Student: Which surface of the target, a DUF1922 domain-containing protein from Methanomicrobiales, does this nanobody cover?

Target: MSTYRVIRCPGCHQFTYTDYYGKWKLCPVCGEVISVRNVPVYLEVDDFSEAEVLIKEVERYLSHTGRLDLTREEVDLIREKYVEWLNGPAA

Starting nanobody: QLQLVESGGGLVQAGGSMRLSCAASGFSSSYRYGWHRQAPGKQRELVAKIIRGSTYYDDSVKGRFTISRDNTKNTVYLQMNSLKVEDTAVYYCAAISFRLLPDKTYWGQGTQVTVSS

Predicted structure:
Amino acid sequence: MSTYRVIRCPGCHQFTYTDYYGKWKLCPVCGEVISVRNVPVYLEVDDFSEAEVLIKEVERYLSHTGRLDLTREEVDLIREKYVEWLNGPAA
Amino acid sequence: QLQLVESGGGLVQAGGSMRLSCAASGFSSSYRYGWHRQAPGKQRELVAKIIRGSTYYDDSVKGRFTISRDNTKNTVYLQMNSLKVEDTAVYYCAAISFRLLPDKTYWGQGTQVTVSS
Repeated sequence: MSTYRVIRCPGCHQFTYTDYYGKWKLCPVCGEVISVRNVPVYLEVDDFSEAEVLIKEVERYLSHTGRLDLTREEVDLIREKYVEWLNGPAA
Repeated sequence: QLQLVESGGGLVQAGGSMRLSCAASGFSSSYRYGWHRQAPGKQRELVAKIIRGSTYYDDSVKGRFTISRDNTKNTVYLQMNSLKVEDTAVYYCAAISFRLLPDKTYWGQGTQVTVSS
């Protein structure tokens, strides 16, 4: 099963994703070559479309709250919310 | 404006079949969908959900009901076969997105299914 890692470009600070085994990622926004082993991984997801949804929500959240980055607690919350979302609507 | 609209409910005899539709106007492909039902005097319960094309069913409907999605029509279906009187309920379509701010589950208005003996 394919896994993707959500990361942040160290050059332009935009969120992006790469497949699990990728060592390098060309930033689609600024063109910097990201060394994946040297950057934090925010979340691992099973589908690239999930990475895109997660990135959109993180960017919306940071914009709304005026924050530059997520705290550790917020990263933990993202991981919990991802699991809830994977399970679909609950009664 | 996001809206879920159920249709296809009505009266059916036991042993019959019925297909419910949920029009998910304005919803992107990133939402996760399910069907729930609420019988008179009971709590709303999960019937079926679909996640990345994988399906999950309550034991009471397994083998009789099928959830599916048509991405081109942005519509979620519940095919109900071998209907029983105990399947009588208001059926609701539900959708959830990924959110860090207060979560929101979207619910339709519901469609009545009545199974007569």

Tutor: It covers a helical surface including target Leu54, Glu57, Tyr61 and Trp85, plus the tail from Gly88 to Ala91. The structures and binding effects here are computed, so they are plausible guesses rather than measurements. Numbering is sequential along each chain, not an antibody scheme, and mutations are always the binder's.

Student: What do Ser30Asn, Ile96Thr and Ser97Leu do?

Tutor: The modelled interface deteriorates. Originally, CDR1's Ser30 touches target Val53 and hydrogen-bonds through its backbone to Trp85, while CDR3's Ile96 rests against target Gly88 and Pro89. The mutant cannot be placed reliably, leaving the cause unclear.

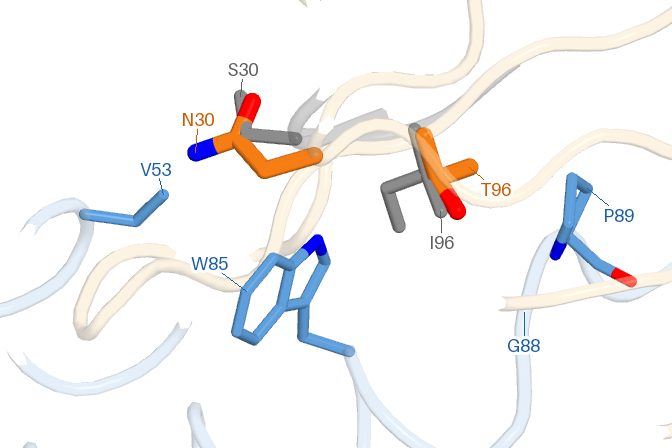
Ser30Asn and Ile96Thr overlaid on the earlier pose near target Val53, Trp85 and Pro89, with old side chains gray, new ones orange and target residues blue. In every panel, a dashed line is a polar contact in that particular model; only those that persist from model to model count as bonds in the text.

Student: And Tyr33Arg, in CDR1?

Tutor: A predicted loss. Tyrosine only grazes target Pro89, and arginine's placement is uncertain, so contacts explain little.

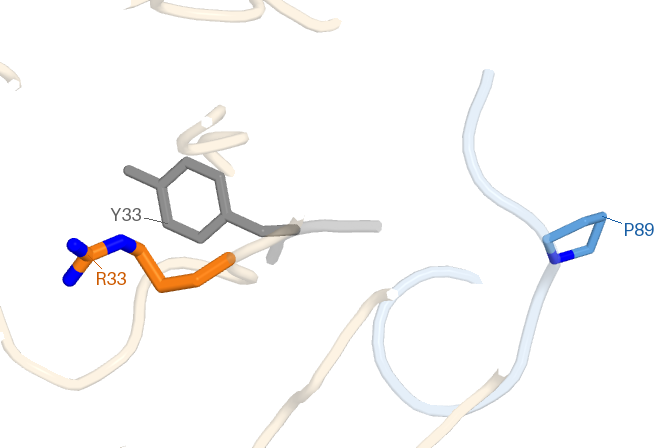
Tyr33Arg beside target Pro89.

Student: What about Arg99Asp, in CDR3?

Tutor: It is expected to be a weaker binder. Arginine sits near target Arg60, so reversing its charge looks attractive, yet no dependable pose results. Nearby target Glu57 may repel aspartate.

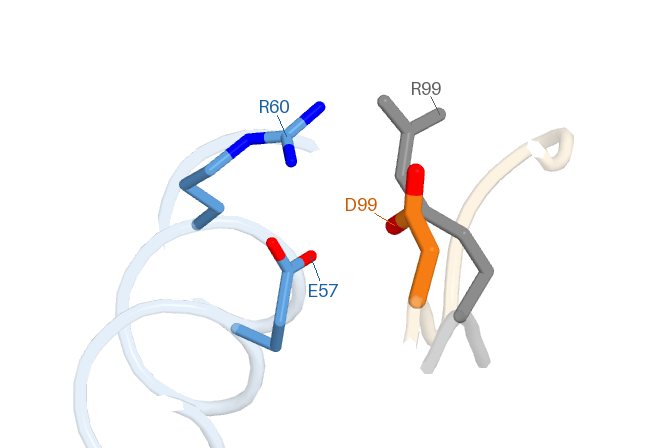
Arg99Asp with target Glu57 and Arg60.

Student: How do Ser30Asp, Ile51Tyr and Ser97Arg fare?

Tutor: The modelled interface improves, making this the incumbent, the design that further mutations build on. In CDR2, Ile51 touches target Leu86 and Asn87; tyrosine instead meets Glu50, Trp85 and Leu86, perhaps because its ring covers more surface. Binder Asp30 and Arg97 make little contact. The pose shifts, and binder Arg32 exchanges its salt bridge with target Glu50 for hydrogen bonds to the target backbone. No mutation alone can be credited.

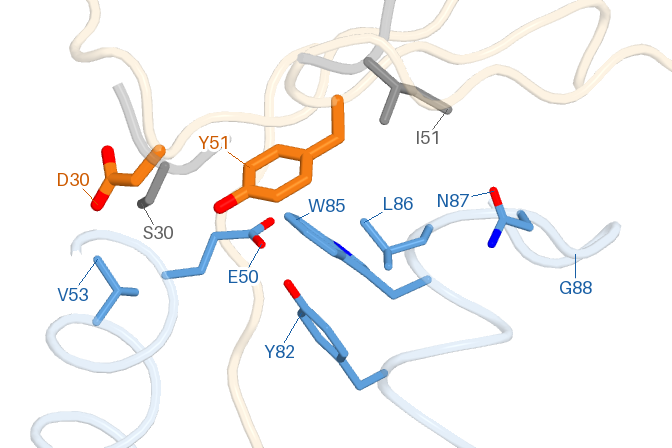
Ile51Tyr and Ser30Asp among target Glu50, Val53, Trp85 and Leu86.

Student: Phe98Leu, Arg99Lys and Leu101Val, all in CDR3?

Tutor: A large predicted loss, without a trustworthy pose. The incumbent's Phe98 nestles among target Leu54, Lys81, Tyr82 and Trp85, its Arg99 pairs with target Glu57, and its Leu101 touches target Tyr61 and His64. Shorter side chains may not reach these partners.

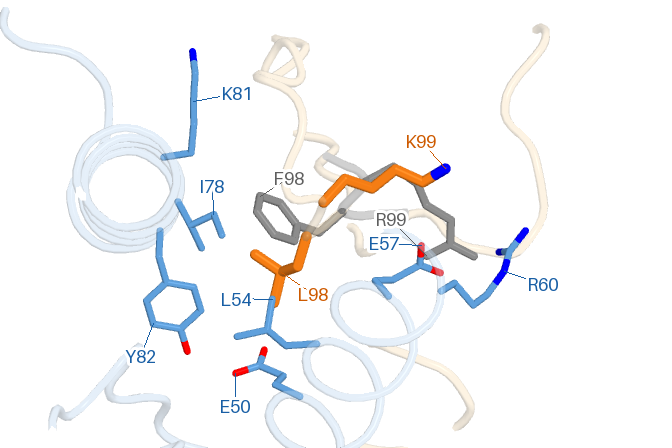
Phe98Leu and Arg99Lys near target Leu54, Glu57 and Tyr82.

Student: What about Ile96Thr alone?

Tutor: The modelled interaction gets stronger, and the mutation stays. Isoleucine only brushes target Trp85, whereas threonine hydrogen-bonds to it, plausibly explaining the gain. The earlier design containing Thr96 differs at other positions, so context matters.

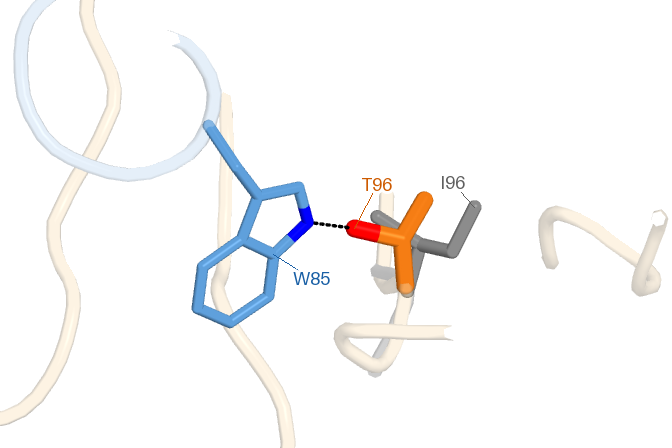
Ile96Thr beside target Trp85.

Student: And Asp30Gly?

Tutor: The modelled interaction gets weaker. Aspartate lies against target Val53, while glycine merely skims Trp85. Lost packing or a looser loop may outweigh binder Arg32's new tail contacts.

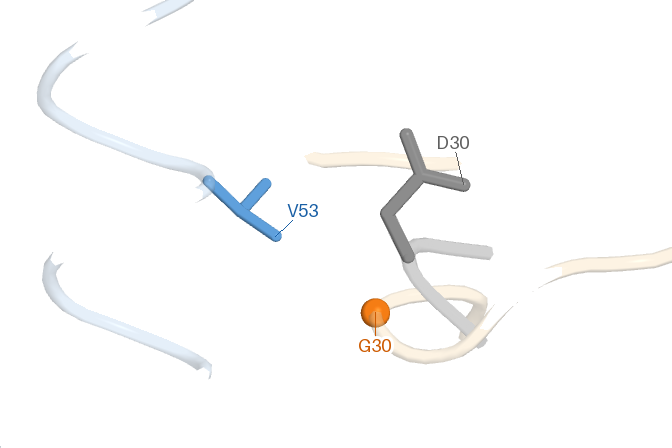
Asp30Gly beside target Val53.

Student: What does Arg97Gly do?

Tutor: The modelled interface deteriorates sharply. Arginine hardly contacts target Trp85, and glycine even adds a backbone hydrogen bond there. However, CDR2's Lys49 loses bonds to the backbone of target Glu84, Trp85 and Ala90, suggesting an indirect effect.

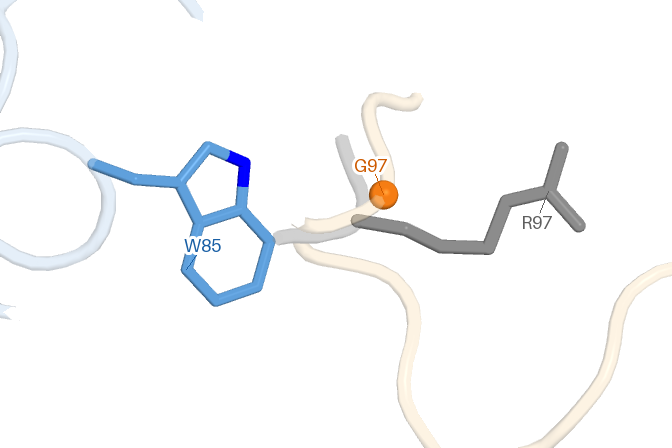
Arg97Gly beside target Trp85.

Student: Ser54Val, Arg97Phe and Leu101Tyr?

Tutor: This is expected to be a much weaker binder. Val54 in CDR2 has no stable partner, Phe97 makes only glancing contact, and Tyr101 keeps target Tyr61 but loses His64. The added rings apparently find little to grip.

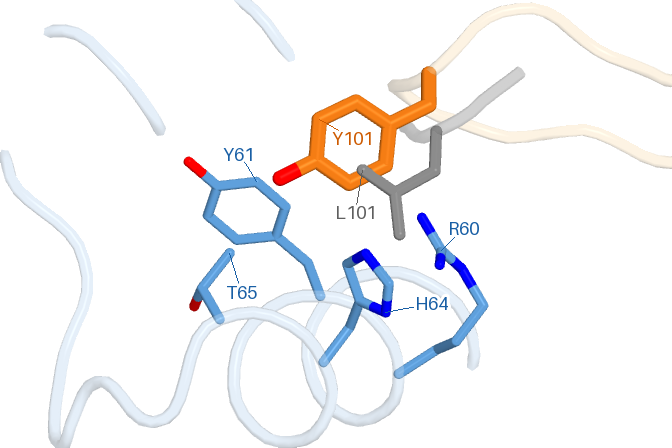
Leu101Tyr near target Tyr61 and His64.

Student: How about Tyr51Thr?

Tutor: A large predicted loss. Tyrosine's packing against target Glu50, Trp85 and Leu86 shrinks to a faint touch on Leu86. This isolated change suggests that the ring's bulk matters.

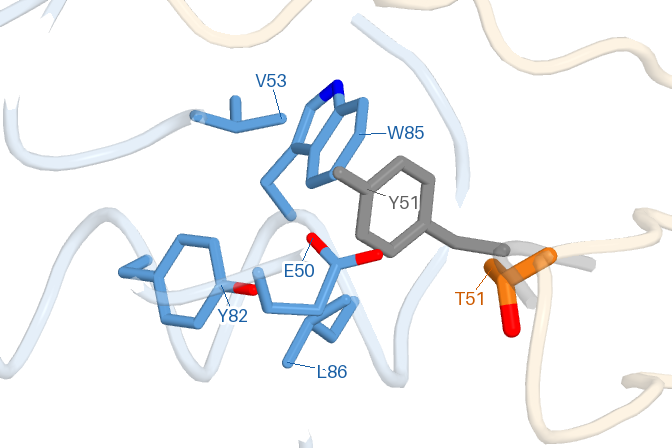
Tyr51Thr with target Glu50, Trp85 and Leu86.

Student: And Tyr51Gly, Arg52Lys and Arg97Glu?

Tutor: The modelled interaction gets far weaker, and the pose is uncertain. Glycine removes that same ring, and binder Arg52's hydrogen bond to target Ser49 may go too.

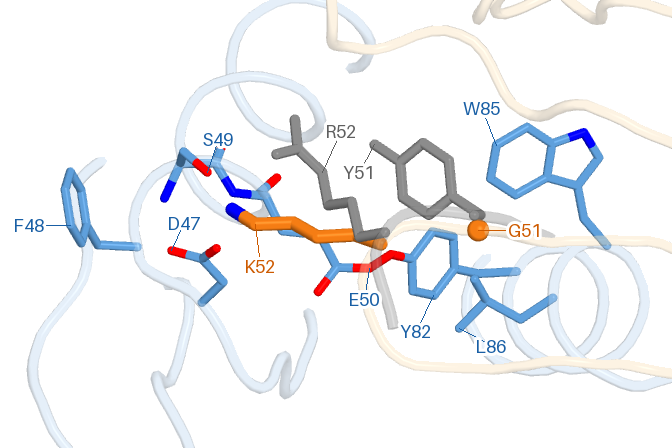
Arg52Lys and Tyr51Gly overlaid on the earlier pose near target Ser49, Trp85 and Leu86.

Student: What follows from Arg32Lys, Phe98Leu and Leu100Asn?

Tutor: A steep predicted loss, with no reliable placement. The incumbent's Arg32 and Phe98 both contact target Trp85, and its Leu100 lies against target Glu57, Val58, Tyr61 and Ile78. Polar asparagine probably suits that largely greasy patch poorly.

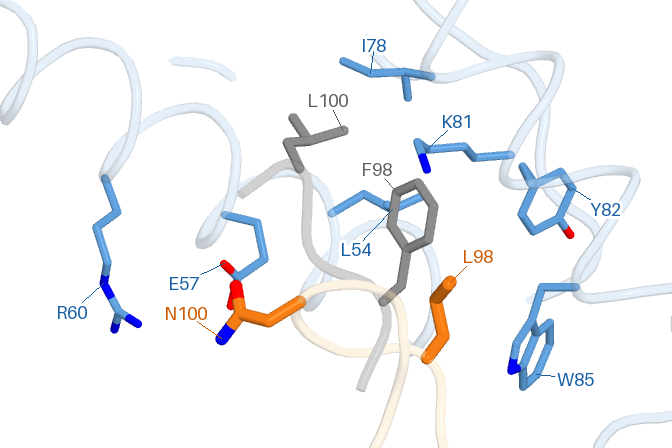
Phe98Leu and Leu100Asn among target Leu54, Glu57, Ile78 and Trp85.

Student: Asp30Ile, Lys49Arg and Arg52Lys?

Tutor: The modelled interface deteriorates greatly. Binder Lys49 hydrogen-bonds to the backbone of target Glu84, Trp85, Gly88 and Ala90, whereas arginine only skirts the tail, perhaps being too broad. Binder Ile30 adds packing and Lys52 pairs with target Asp47, apparently without compensating.

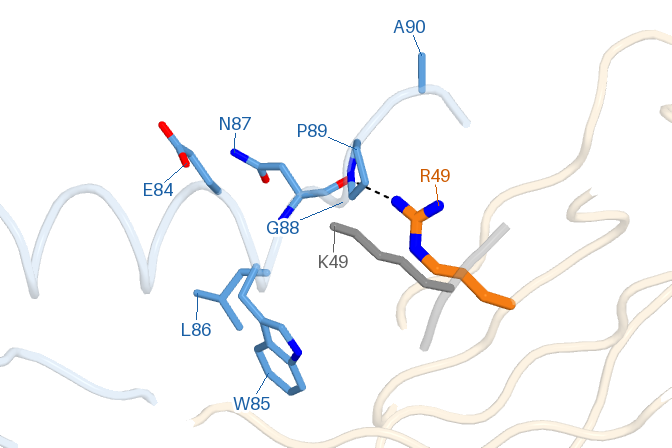
Lys49Arg along target Glu84 to Ala90.

Student: What about Arg32Lys, Leu101Asp and Asp103Gly?

Tutor: This is expected to be a stronger binder and becomes the incumbent. Binder Lys32 retains target Trp85, bonds to Ala90's backbone and touches Ala91. Binder Asp101 keeps target Tyr61 and gains a salt bridge with Arg60, despite nearby Glu57. Position 103 has no lasting contact either way. Elsewhere, binder Asp30 pairs with target Lys56, though binder Lys49 loses some bonds. Better charge matching may help, but the contributions cannot be separated.

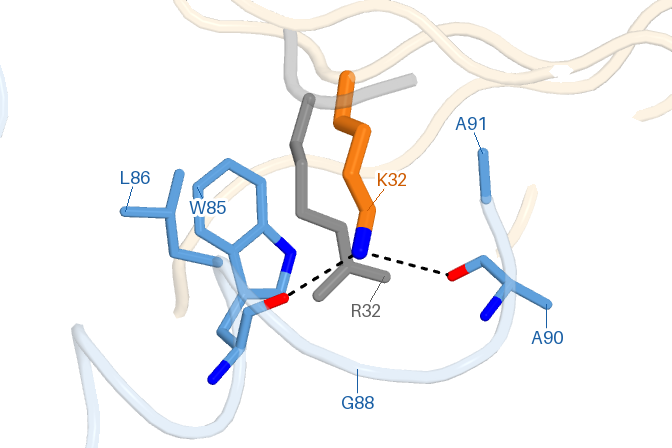
Arg32Lys with target Trp85, Ala90 and Ala91.

Student: And Tyr51Met, Arg52Leu and Phe98Tyr?

Tutor: A large predicted loss, leaving no convincing pose. Binder Arg52 has only marginal contact beforehand, so altering both aromatic residues beside target Trp85 seems the likelier cause.

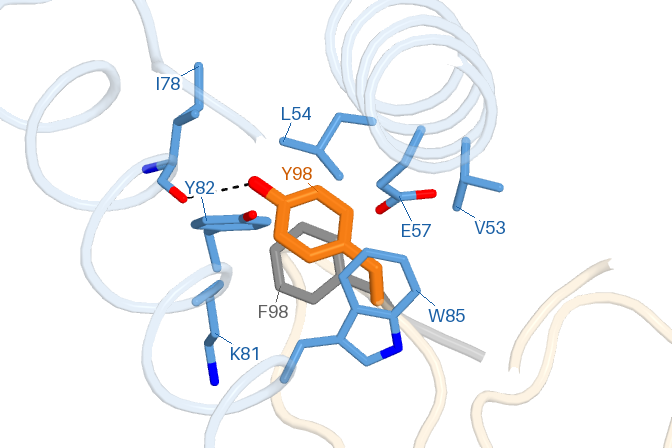
Phe98Tyr among target Leu54, Tyr82 and Trp85.

Student: Lys49Leu, Arg97Glu and Thr105Tyr?

Tutor: The modelled interaction gets much weaker. Leucine touches target Gly88 and Pro89, but its side chain cannot replace lysine's hydrogen bond. Binder Glu97 loses the backbone bond to target Trp85, and CDR3's Tyr105 finds no steady partner. The missing polar contacts may be responsible.

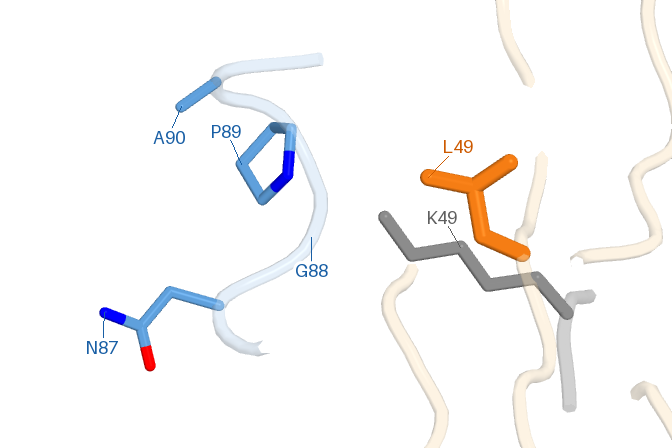
Lys49Leu near target Gly88 and Pro89.

Student: How do Arg52Ser, Thr96Tyr and Phe98Tyr fare?

Tutor: The modelled interface deteriorates markedly. Binder Ser52 remains peripheral, and Tyr98 keeps its packing while bonding to target Ile78's backbone. Binder Tyr96, though, swaps the hydrogen bond to target Trp85 for contact with Gly88 and Pro89. Its bulk may explain why the pose shifts and CDR1 loses contacts.

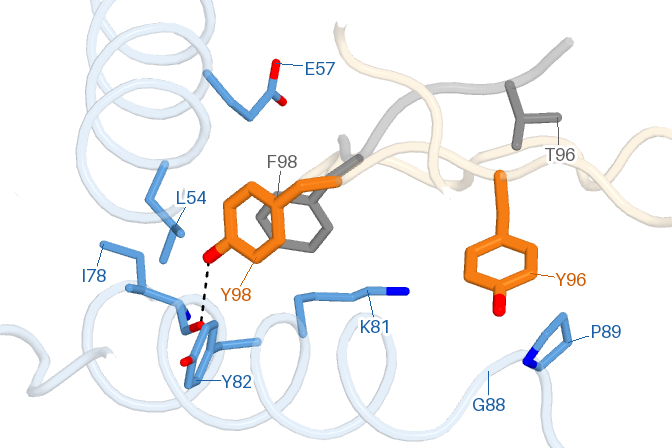
Phe98Tyr and Thr96Tyr near target Ile78, Gly88 and Pro89.

Student: And Tyr51Phe, Thr96Ser and Phe98Asn?

Tutor: It is expected to be a far weaker binder, with an unresolved pose. All three original residues contact target Trp85. Asparagine probably fills phenylalanine's hydrophobic pocket poorly, though the subtler changes could contribute.

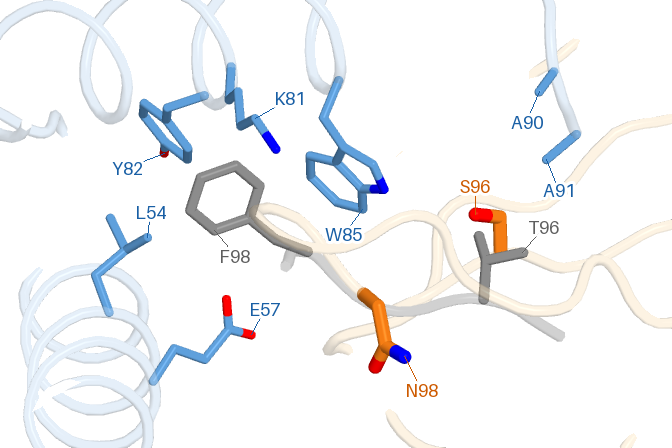
Phe98Asn and Thr96Ser near target Leu54, Trp85 and Ala91.

Student: Which design comes out best?

Tutor: The incumbent carrying Ser30Asp, Arg32Lys, Ile51Tyr, Ile96Thr, Ser97Arg, Leu101Asp and Asp103Gly. It shows a large predicted gain over the start, with moderate confidence in its interface.

Its sequence: QLQLVESGGGLVQAGGSMRLSCAASGFSSDYKYGWHRQAPGKQRELVAKIYRGSTYYDDSVKGRFTISRDNTKNTVYLQMNSLKVEDTAVYYCAATRFRLDPGKTYWGQGTQVTVSS

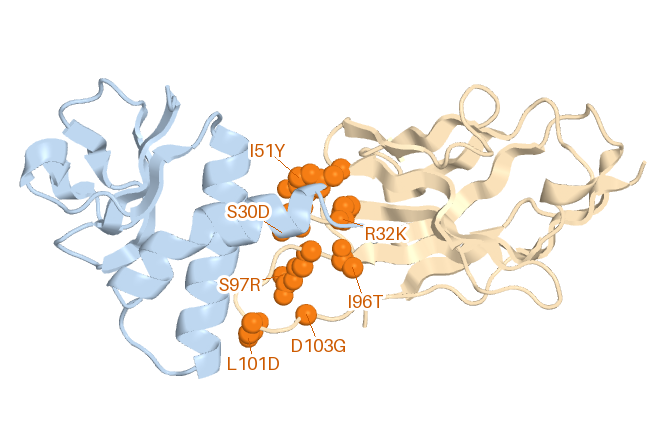
The final complex, with the target pale blue, the binder pale orange and side chains differing from the start as orange spheres.

Student: What does this target want from a binder?

Tutor: The predictions favor surrounding target Trp85 with a large aromatic at binder position 51, a small hydrogen-bonding threonine at 96 and phenylalanine at 98. They also favor binder lysines at 32 and 49 for the tail's backbone, and hydrophobic Leu100 against target Val58 and Tyr61. Binder Asp30, Arg99 and Asp101 complement target Lys56, Glu57 and Arg60, respectively. Single mutations support the choices at 30, 51, 96, 97 and 99; the others rest on combined changes and contacts.

The predictions argue against shrinking 51 or 98, and against glycine at 30 or 97, arginine at 33 or aspartate at 99. Even a side chain with little direct contact, such as binder Arg97, can be costly to remove.